# Side-chain changes in a minibinder against an FkbM domain protein

A tryptophan set in a helix is the most distinctive residue of this binding site, which also takes in strands and a proline-bearing loop. The target is a methyltransferase FkbM domain-containing protein from Hyphomicrobiales, and the binder is a 63-residue minibinder.

Target sequence: MVAVDPLLGTPSPIVLSFGLGDDISFDQEISKVFGAKVFGFDPTPASLNWIAAQELPPTVRIYPFGISNFDGEQTFAVSEDDTRSNFSTKMVTGKSIICNVRRYSTILDMLGLATIDVLKLDVEGAEHDVLPEVLGSDVLPRQILVEFHHWWHRTPVEQTYRTVEAIKGQGYTLFHVSPAGHELSFLLTR

Starting binder: MDRDRGRIYEAVLILPDATDDDDEPTFTVKTVRTTDPAGLRRLVELTVDAARSALELARARRR

Co-folded model of the target and the binder:
Amino acid sequence: MVAVDPLLGTPSPIVLSFGLGDDISFDQEISKVFGAKVFGFDPTPASLNWIAAQELPPTVRIYPFGISNFDGEQTFAVSEDDTRSNFSTKMVTGKSIICNVRRYSTILDMLGLATIDVLKLDVEGAEHDVLPEVLGSDVLPRQILVEFHHWWHRTPVEQTYRTVEAIKGQGYTLFHVSPAGHELSFLLTR
Amino acid sequence: MDRDRGRIYEAVLILPDATDDDDEPTFTVKTVRTTDPAGLRRLVELTVDAARSALELARARRR
Repeated sequence: MVAVDPLLGTPSPIVLSFGLGDDISFDQEISKVFGAKVFGFDPTPASLNWIAAQELPPTVRIYPFGISNFDGEQTFAVSEDDTRSNFSTKMVTGKSIICNVRRYSTILDMLGLATIDVLKLDVEGAEHDVLPEVLGSDVLPRQILVEFHHWWHRTPVEQTYRTVEAIKGQGYTLFHVSPAGHELSFLLTR
Repeated sequence: MDRDRGRIYEAVLILPDATDDDDEPTFTVKTVRTTDPAGLRRLVELTVDAARSALELARARRR
């Protein structure tokens, strides 16, 4: 969920969207409704292949790497089942792949971006590693949208709480939590 | 063992929507769930805080 009023006052808002998977509906909608320039990122070949078959607005560009707290390569577990975890507890027993990652500052430099209107993170637990650099940056996103993974036992709620307090400590207001409690939206109000 | 697997702690909240329609207020039922029982209270606190903040932001727009 984005706060609308700041976007209505911004011609061509800048959006960074990480962890696209097989659902780019947010990226398409924010481009269509607000004329946003969307930079979308997903490190995995499966997601990139799916995205390549989609019709993209000309204001949406896709990049074949993820976000992390370092530049380089990172091992990703291959799982078909994040969206199905409500059926049973599942082990990730599939293949792993090596994918490219970049840190926030490197991505800003690569794209020549000095302002970010929306940062969307859906990165399967990396949010806690990524957000400290974002919050310490000279380029603070006006809005931060984060899908936390505290539903799974590997990412306990206490870690989510501490990360949320860090975001609020930088002058953000938490203004939305999704019905399932996983997606949190923050607006810079300082 | 299956005893610790799948245990879910949840709270159900009835929260006012942050809408512009003062004449017909609406409410959303939110269910916060976790397998971390110590964390359930924190999830409830976050959810209530967000709903309160959204109402305050909506009121500021109307003024």

All structures here are computer predictions, and each outcome is calculated from the modelled interface rather than measured. Each design is made from and compared with the baseline, the best design so far.

## 1. G6Y and K30Y

Binder loop residue G6 has no steady target contact, while K30, on the second strand, hydrogen-bonds to the backbone of target V177. What happens when both become tyrosine?

Computed binding goes up, and both changes enter the baseline. Y6 lies against target R154 and Y30 against target S178 and P179, although binder R33 leaves target W151 and binder S53 loses its hydrogen bond to target L174. Aromatic rings often stack well on proline, which may help here, but this design cannot separate the two changes.

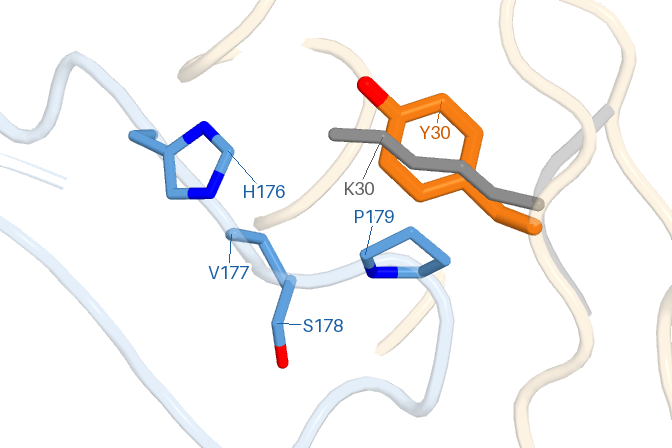
K30Y beside target H176, V177, S178 and P179, with the old side chain gray, the new one orange and target residues blue. The close-ups each come from a single predicted structure, whose polar contacts are dashed; the text follows the consensus of the predictions, so the two can differ.

## 2. L43E

On the binder's helix, L43 rests against target H150 and V157. How does glutamate fare there?

It is predicted to be very damaging, and L43 stays. The binder can no longer be placed reliably on the target, probably because a charged group is costly to bury against valine.

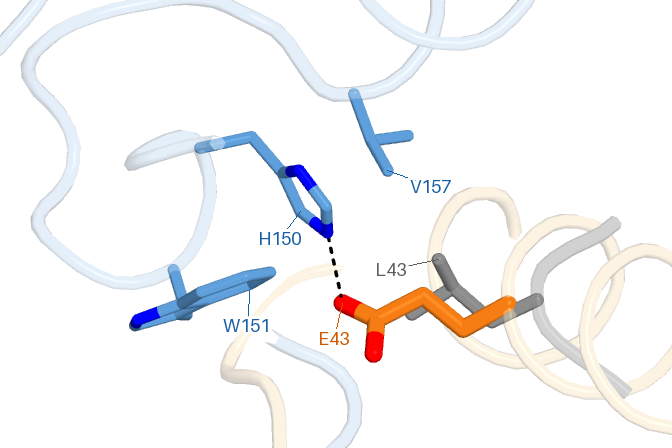
L43E with target H150, W151 and V157.

## 3. Y30M and R61H

Binder Y30 contacts target S178 and P179, and binder R61 forms a salt bridge with target D5. What do methionine and histidine do in their places?

This design is predicted to bind worse and is set aside. M30 touches target V177 and P179, H61 meets D5 without a salt bridge, and binder I8 gains contact with target W151. Losing the ring, the charge pair or both could be responsible.

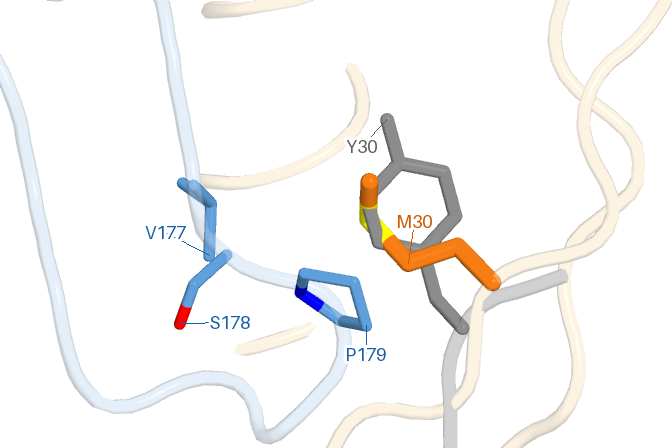
Y30M with target V177, S178 and P179.

## 4. A50Y

The binder's helical A50 sits against target L174, F175, H176 and V177. What follows from a change to tyrosine?

Computed binding goes down sharply, so alanine remains. No dependable bound arrangement emerges. The helix probably lies so close to this target strand that a methyl group fits where a ring cannot.

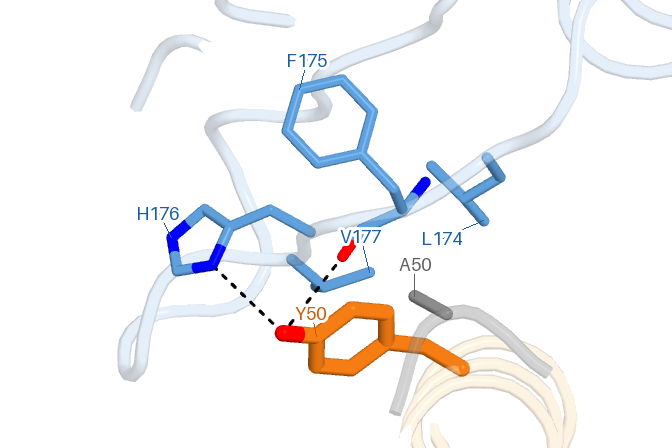
A50Y with target L174, F175, H176 and V177.

## 5. G39D

G39, in the binder's helix, only grazes target V157. What is the effect of aspartate?

The change is predicted to be very harmful and is dropped. The model finds no convincing complex. So light a contact explains little, though glycine may allow a close approach that a side chain would block.

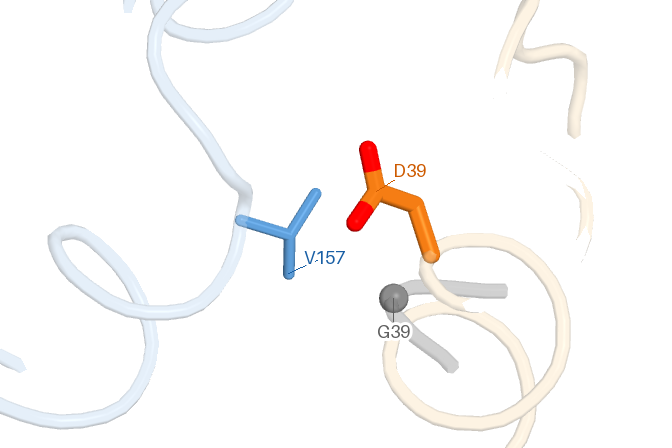
G39D with target V157.

## 6. Y6W

Binder Y6 leans on target R154. How does the larger ring of tryptophan compare?

It is predicted to be harmless, with no clear gain, and the baseline keeps Y6. W6 makes no lasting target contact, which suggests that touching R154 contributes little.

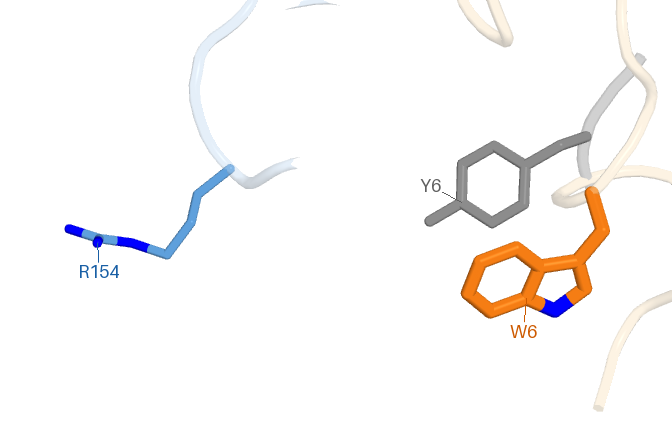
Y6W with target R154.

## 7. G39V and L57W

Along the binder's helix, G39 brushes target V157 and L57 presses on target F175. What if they become valine and tryptophan?

The pair is predicted to bind far worse, and neither change is kept. The binder's position becomes uncertain. Added bulk could crowd either spot, and the two effects cannot be told apart.

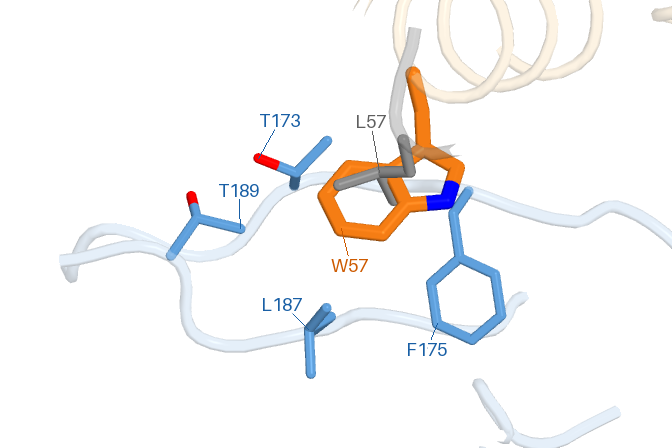
L57W with target T173, F175, L187 and T189.

## 8. T34N

T34, on the binder's second strand, makes slight contact with target V157. What does asparagine do there?

It is predicted to be helpful and joins the baseline. N34 lightly touches target H150 as well as V157, but these faint contacts do not clearly explain the gain.

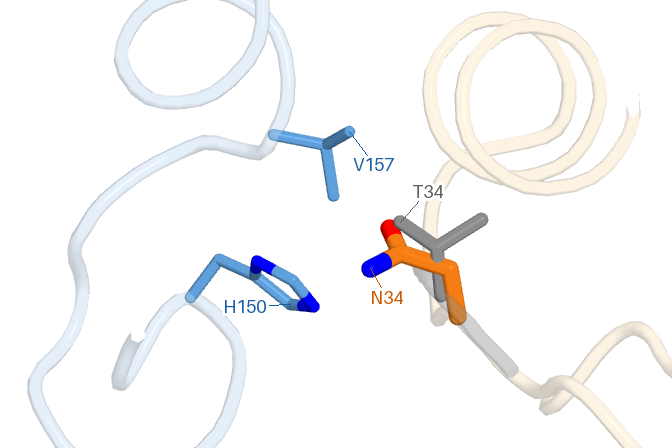
T34N with target H150 and V157.

## 9. L43F and S53M

Binder L43 meets target H150 and V157, while binder S53 skims target T173 and L174. How do phenylalanine and methionine fare?

Together they are predicted to be highly damaging, and the baseline stands. No reliable binding position is found. Both replacements are hydrophobic but larger, so crowding at either position is a plausible cause.

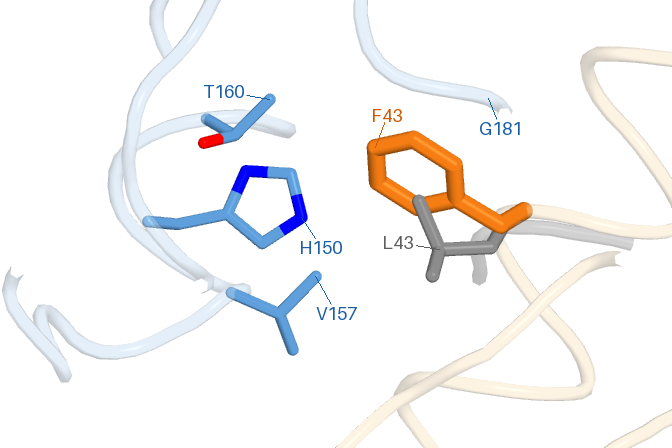
L43F with target H150, V157, T160 and G181.

## 10. G39P

Binder G39 lies just within reach of target V157. What happens with proline?

Computed binding goes down steeply, and glycine stays. The model cannot settle on a complex. Proline may distort the helix, but the similar result with aspartate suggests a broader need for glycine's small size or backbone freedom.

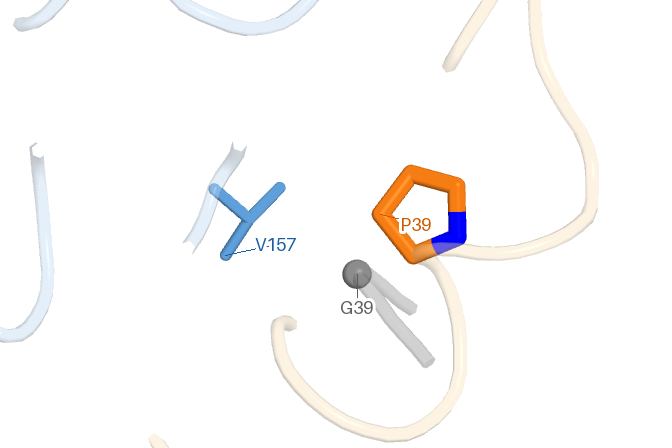
G39P with target V157.

## 11. E45F and R61Q

On the binder's helix, E45 scarcely contacts target Y161, and R61 pairs with the charge of target D5. What comes of phenylalanine and glutamine in their places?

The design is predicted to bind much worse and is not carried forward. Its placement is unreliable. Glutamine cannot form a salt bridge, but either change could account for the loss.

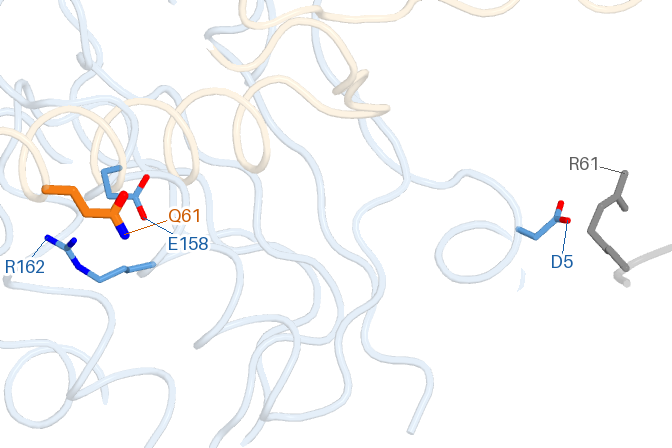
R61Q laid onto the baseline's pose, with target D5, E158 and R162.

## 12. E45F

What does E45F do alone, given binder E45's marginal contact with target Y161?

It is predicted to be very harmful, so E45 remains. Again no trustworthy complex forms. This change is enough to produce a loss like the previous one, leaving the effect of R61Q unknown. The contacts do not explain why.

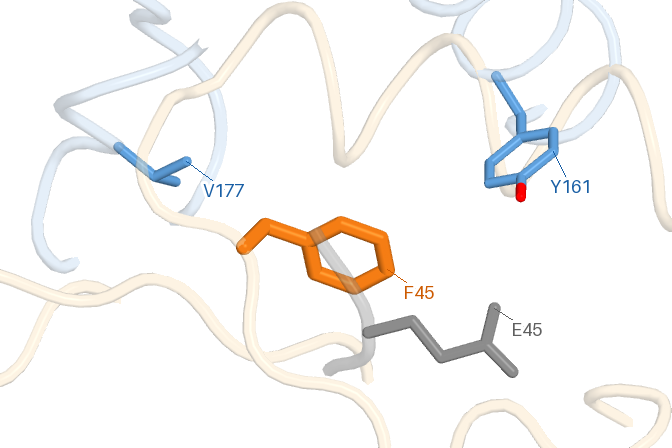
E45F laid onto the baseline's pose, with target Y161 and V177.

## 13. V32L and D49E

Binder strand residue V32 grazes target P179, A180 and G181, and binder helix residue D49 forms a salt bridge with target K168. What if each side chain grows by one carbon?

The combination is predicted to be advantageous and becomes the baseline. L32 keeps the same light contacts and E49 keeps the salt bridge. Binder S53 regains its hydrogen bond to the backbone of target L174, while binder L46 loses contact with target V164. The longer side chains may let the helix settle differently, though neither can be credited alone.

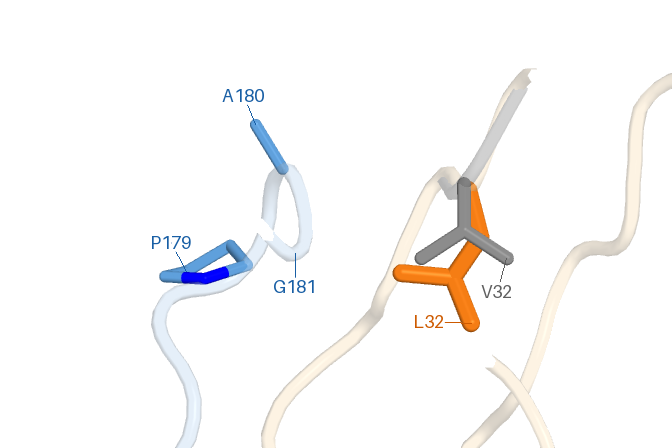
V32L with target P179, A180 and G181.

## 14. L57H

Binder L57 now nestles against target F175 and L187. How does histidine compare?

Computed binding goes down a long way, and leucine is retained. H57 leaves both partners and only brushes target D5. A polar ring is probably a poor match for this hydrophobic patch.

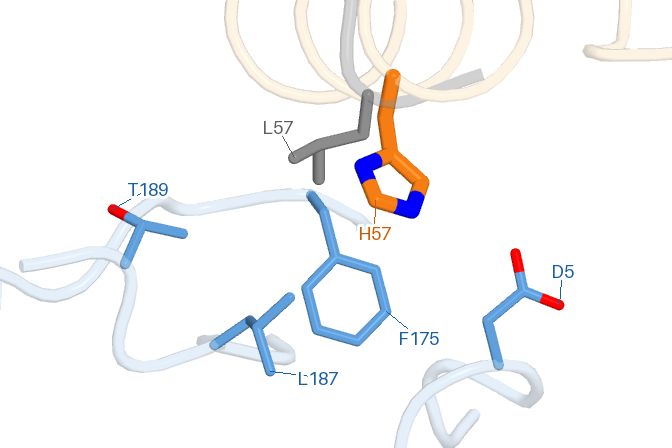
L57H with target D5, F175, L187 and T189.

## 15. A54G

A54, in the binder's helix, lightly touches target F175. What happens without its methyl group?

The change is predicted to be tolerated, with binding about level, and the baseline keeps A54. G54 still grazes F175. Binder T28 gains contact with target P179 as binder S53 loses its hydrogen bond, so small effects may cancel.

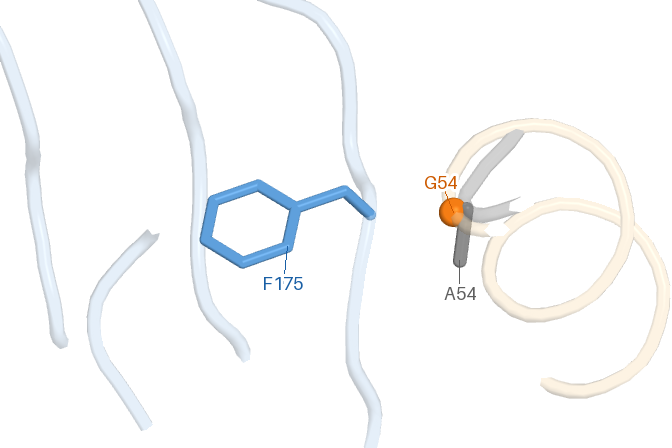
A54G with target F175.

## 16. S53L and L57I

Binder S53 hydrogen-bonds to the backbone of target L174, and binder L57 contacts target F175 and L187. What do leucine and isoleucine bring?

This pair is predicted to be severely damaging and is discarded. No well-defined complex results. Leucine lacks serine's hydroxyl and takes more room, while isoleucine branches closer to the helix backbone, so either could spoil the fit.

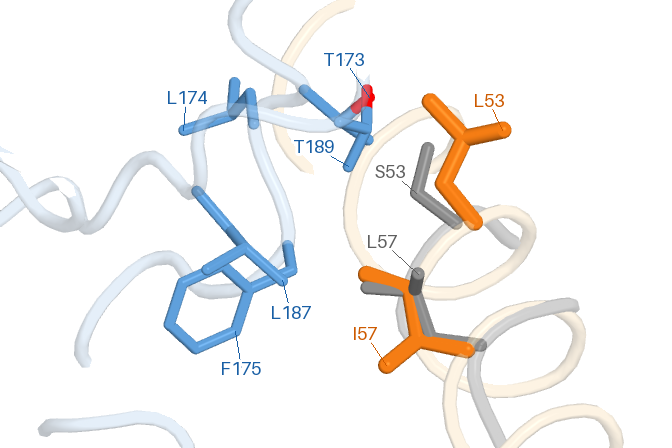
S53L and L57I with target T173, L174, F175, L187 and T189.

## 17. Y30L

Binder Y30 lies across target S178 and P179. What is the effect of leucine there?

The design is predicted to bind far worse, so tyrosine stays. L30 holds only the P179 contact. Binder T31 loses its backbone hydrogen bond with P179, and binder L57 comes away from target F175. The ring may help position the whole binder, which would also fit the result with Y30M.

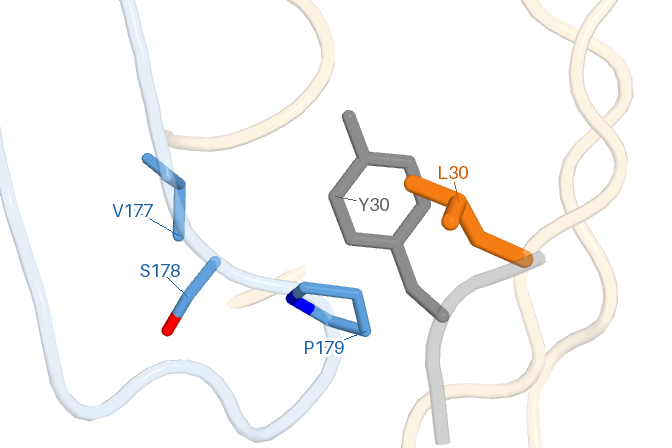
Y30L with target V177, S178 and P179.

## 18. Y6G

In the current baseline, binder Y6 has no persistent target contact. What happens when it returns to glycine?

Computed binding goes up, and the change is kept. G6 has no steady contact either, but binder I8 now packs against target W151, binder L46 against target V164, and binder E49 against target K168. A more flexible loop may let the binder seat more closely. The result also hints that K30Y is the useful change in the first design.

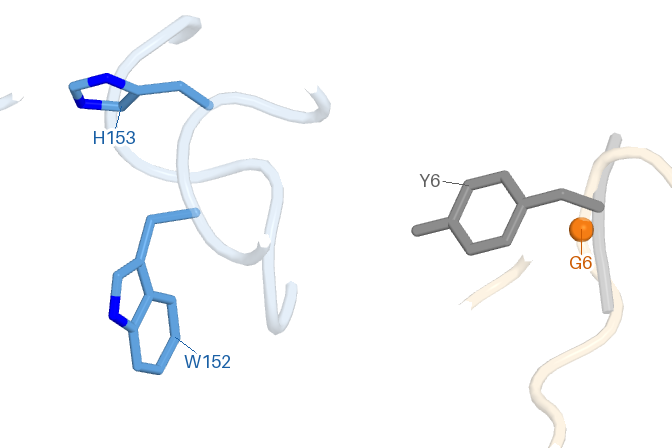
Y6G with target W152 and H153.

## The best design

Design 18 is the best overall. It carries K30Y, V32L, T34N and D49E, has a confidently modelled interface, and is predicted to bind far better than the start.

Final binder: MDRDRGRIYEAVLILPDATDDDDEPTFTVYTLRNTDPAGLRRLVELTVEAARSALELARARRR

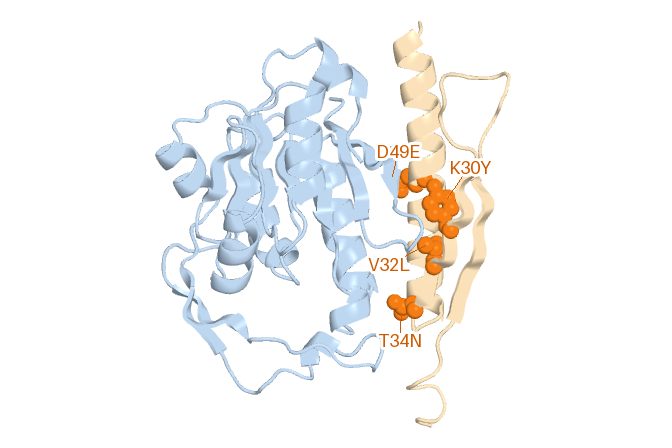
The whole final complex, with the target pale blue, the binder pale orange and side chains that differ from the start as orange spheres.

## What this target wants from a binder

The predictions favor a helix with a closely fitted hydrophobic face. Binder L43 meets target V157, L46 meets target Y161, V164 and L174, a small A50 lies against the target strand from L174 to V177, and L57 covers target F175 and L187. Polar contacts flank this face: binder R42 and E49 form salt bridges with target E158 and K168, and binder S53 hydrogen-bonds to the backbone of target L174.

Beside the helix, the predictions favor tyrosine at binder position 30, over target S178 and P179, with binder T31 bonding to the P179 backbone. Binder I8 and R33 contact target W151, although their roles, like those of T31, R42 and L46, rest on modelled contacts alone. Asparagine at 34, glycine at 6 and the pairing of L32 with E49 are also favored in the binder.

The predictions argue against negative charge at binder position 43, a large ring at 50, histidine at 57, leucine at 30 and replacing G39. Light contact does not mean a position is free to vary: A54G is predicted to be tolerated, yet G39D, G39P and E45F each sharply lower computed binding.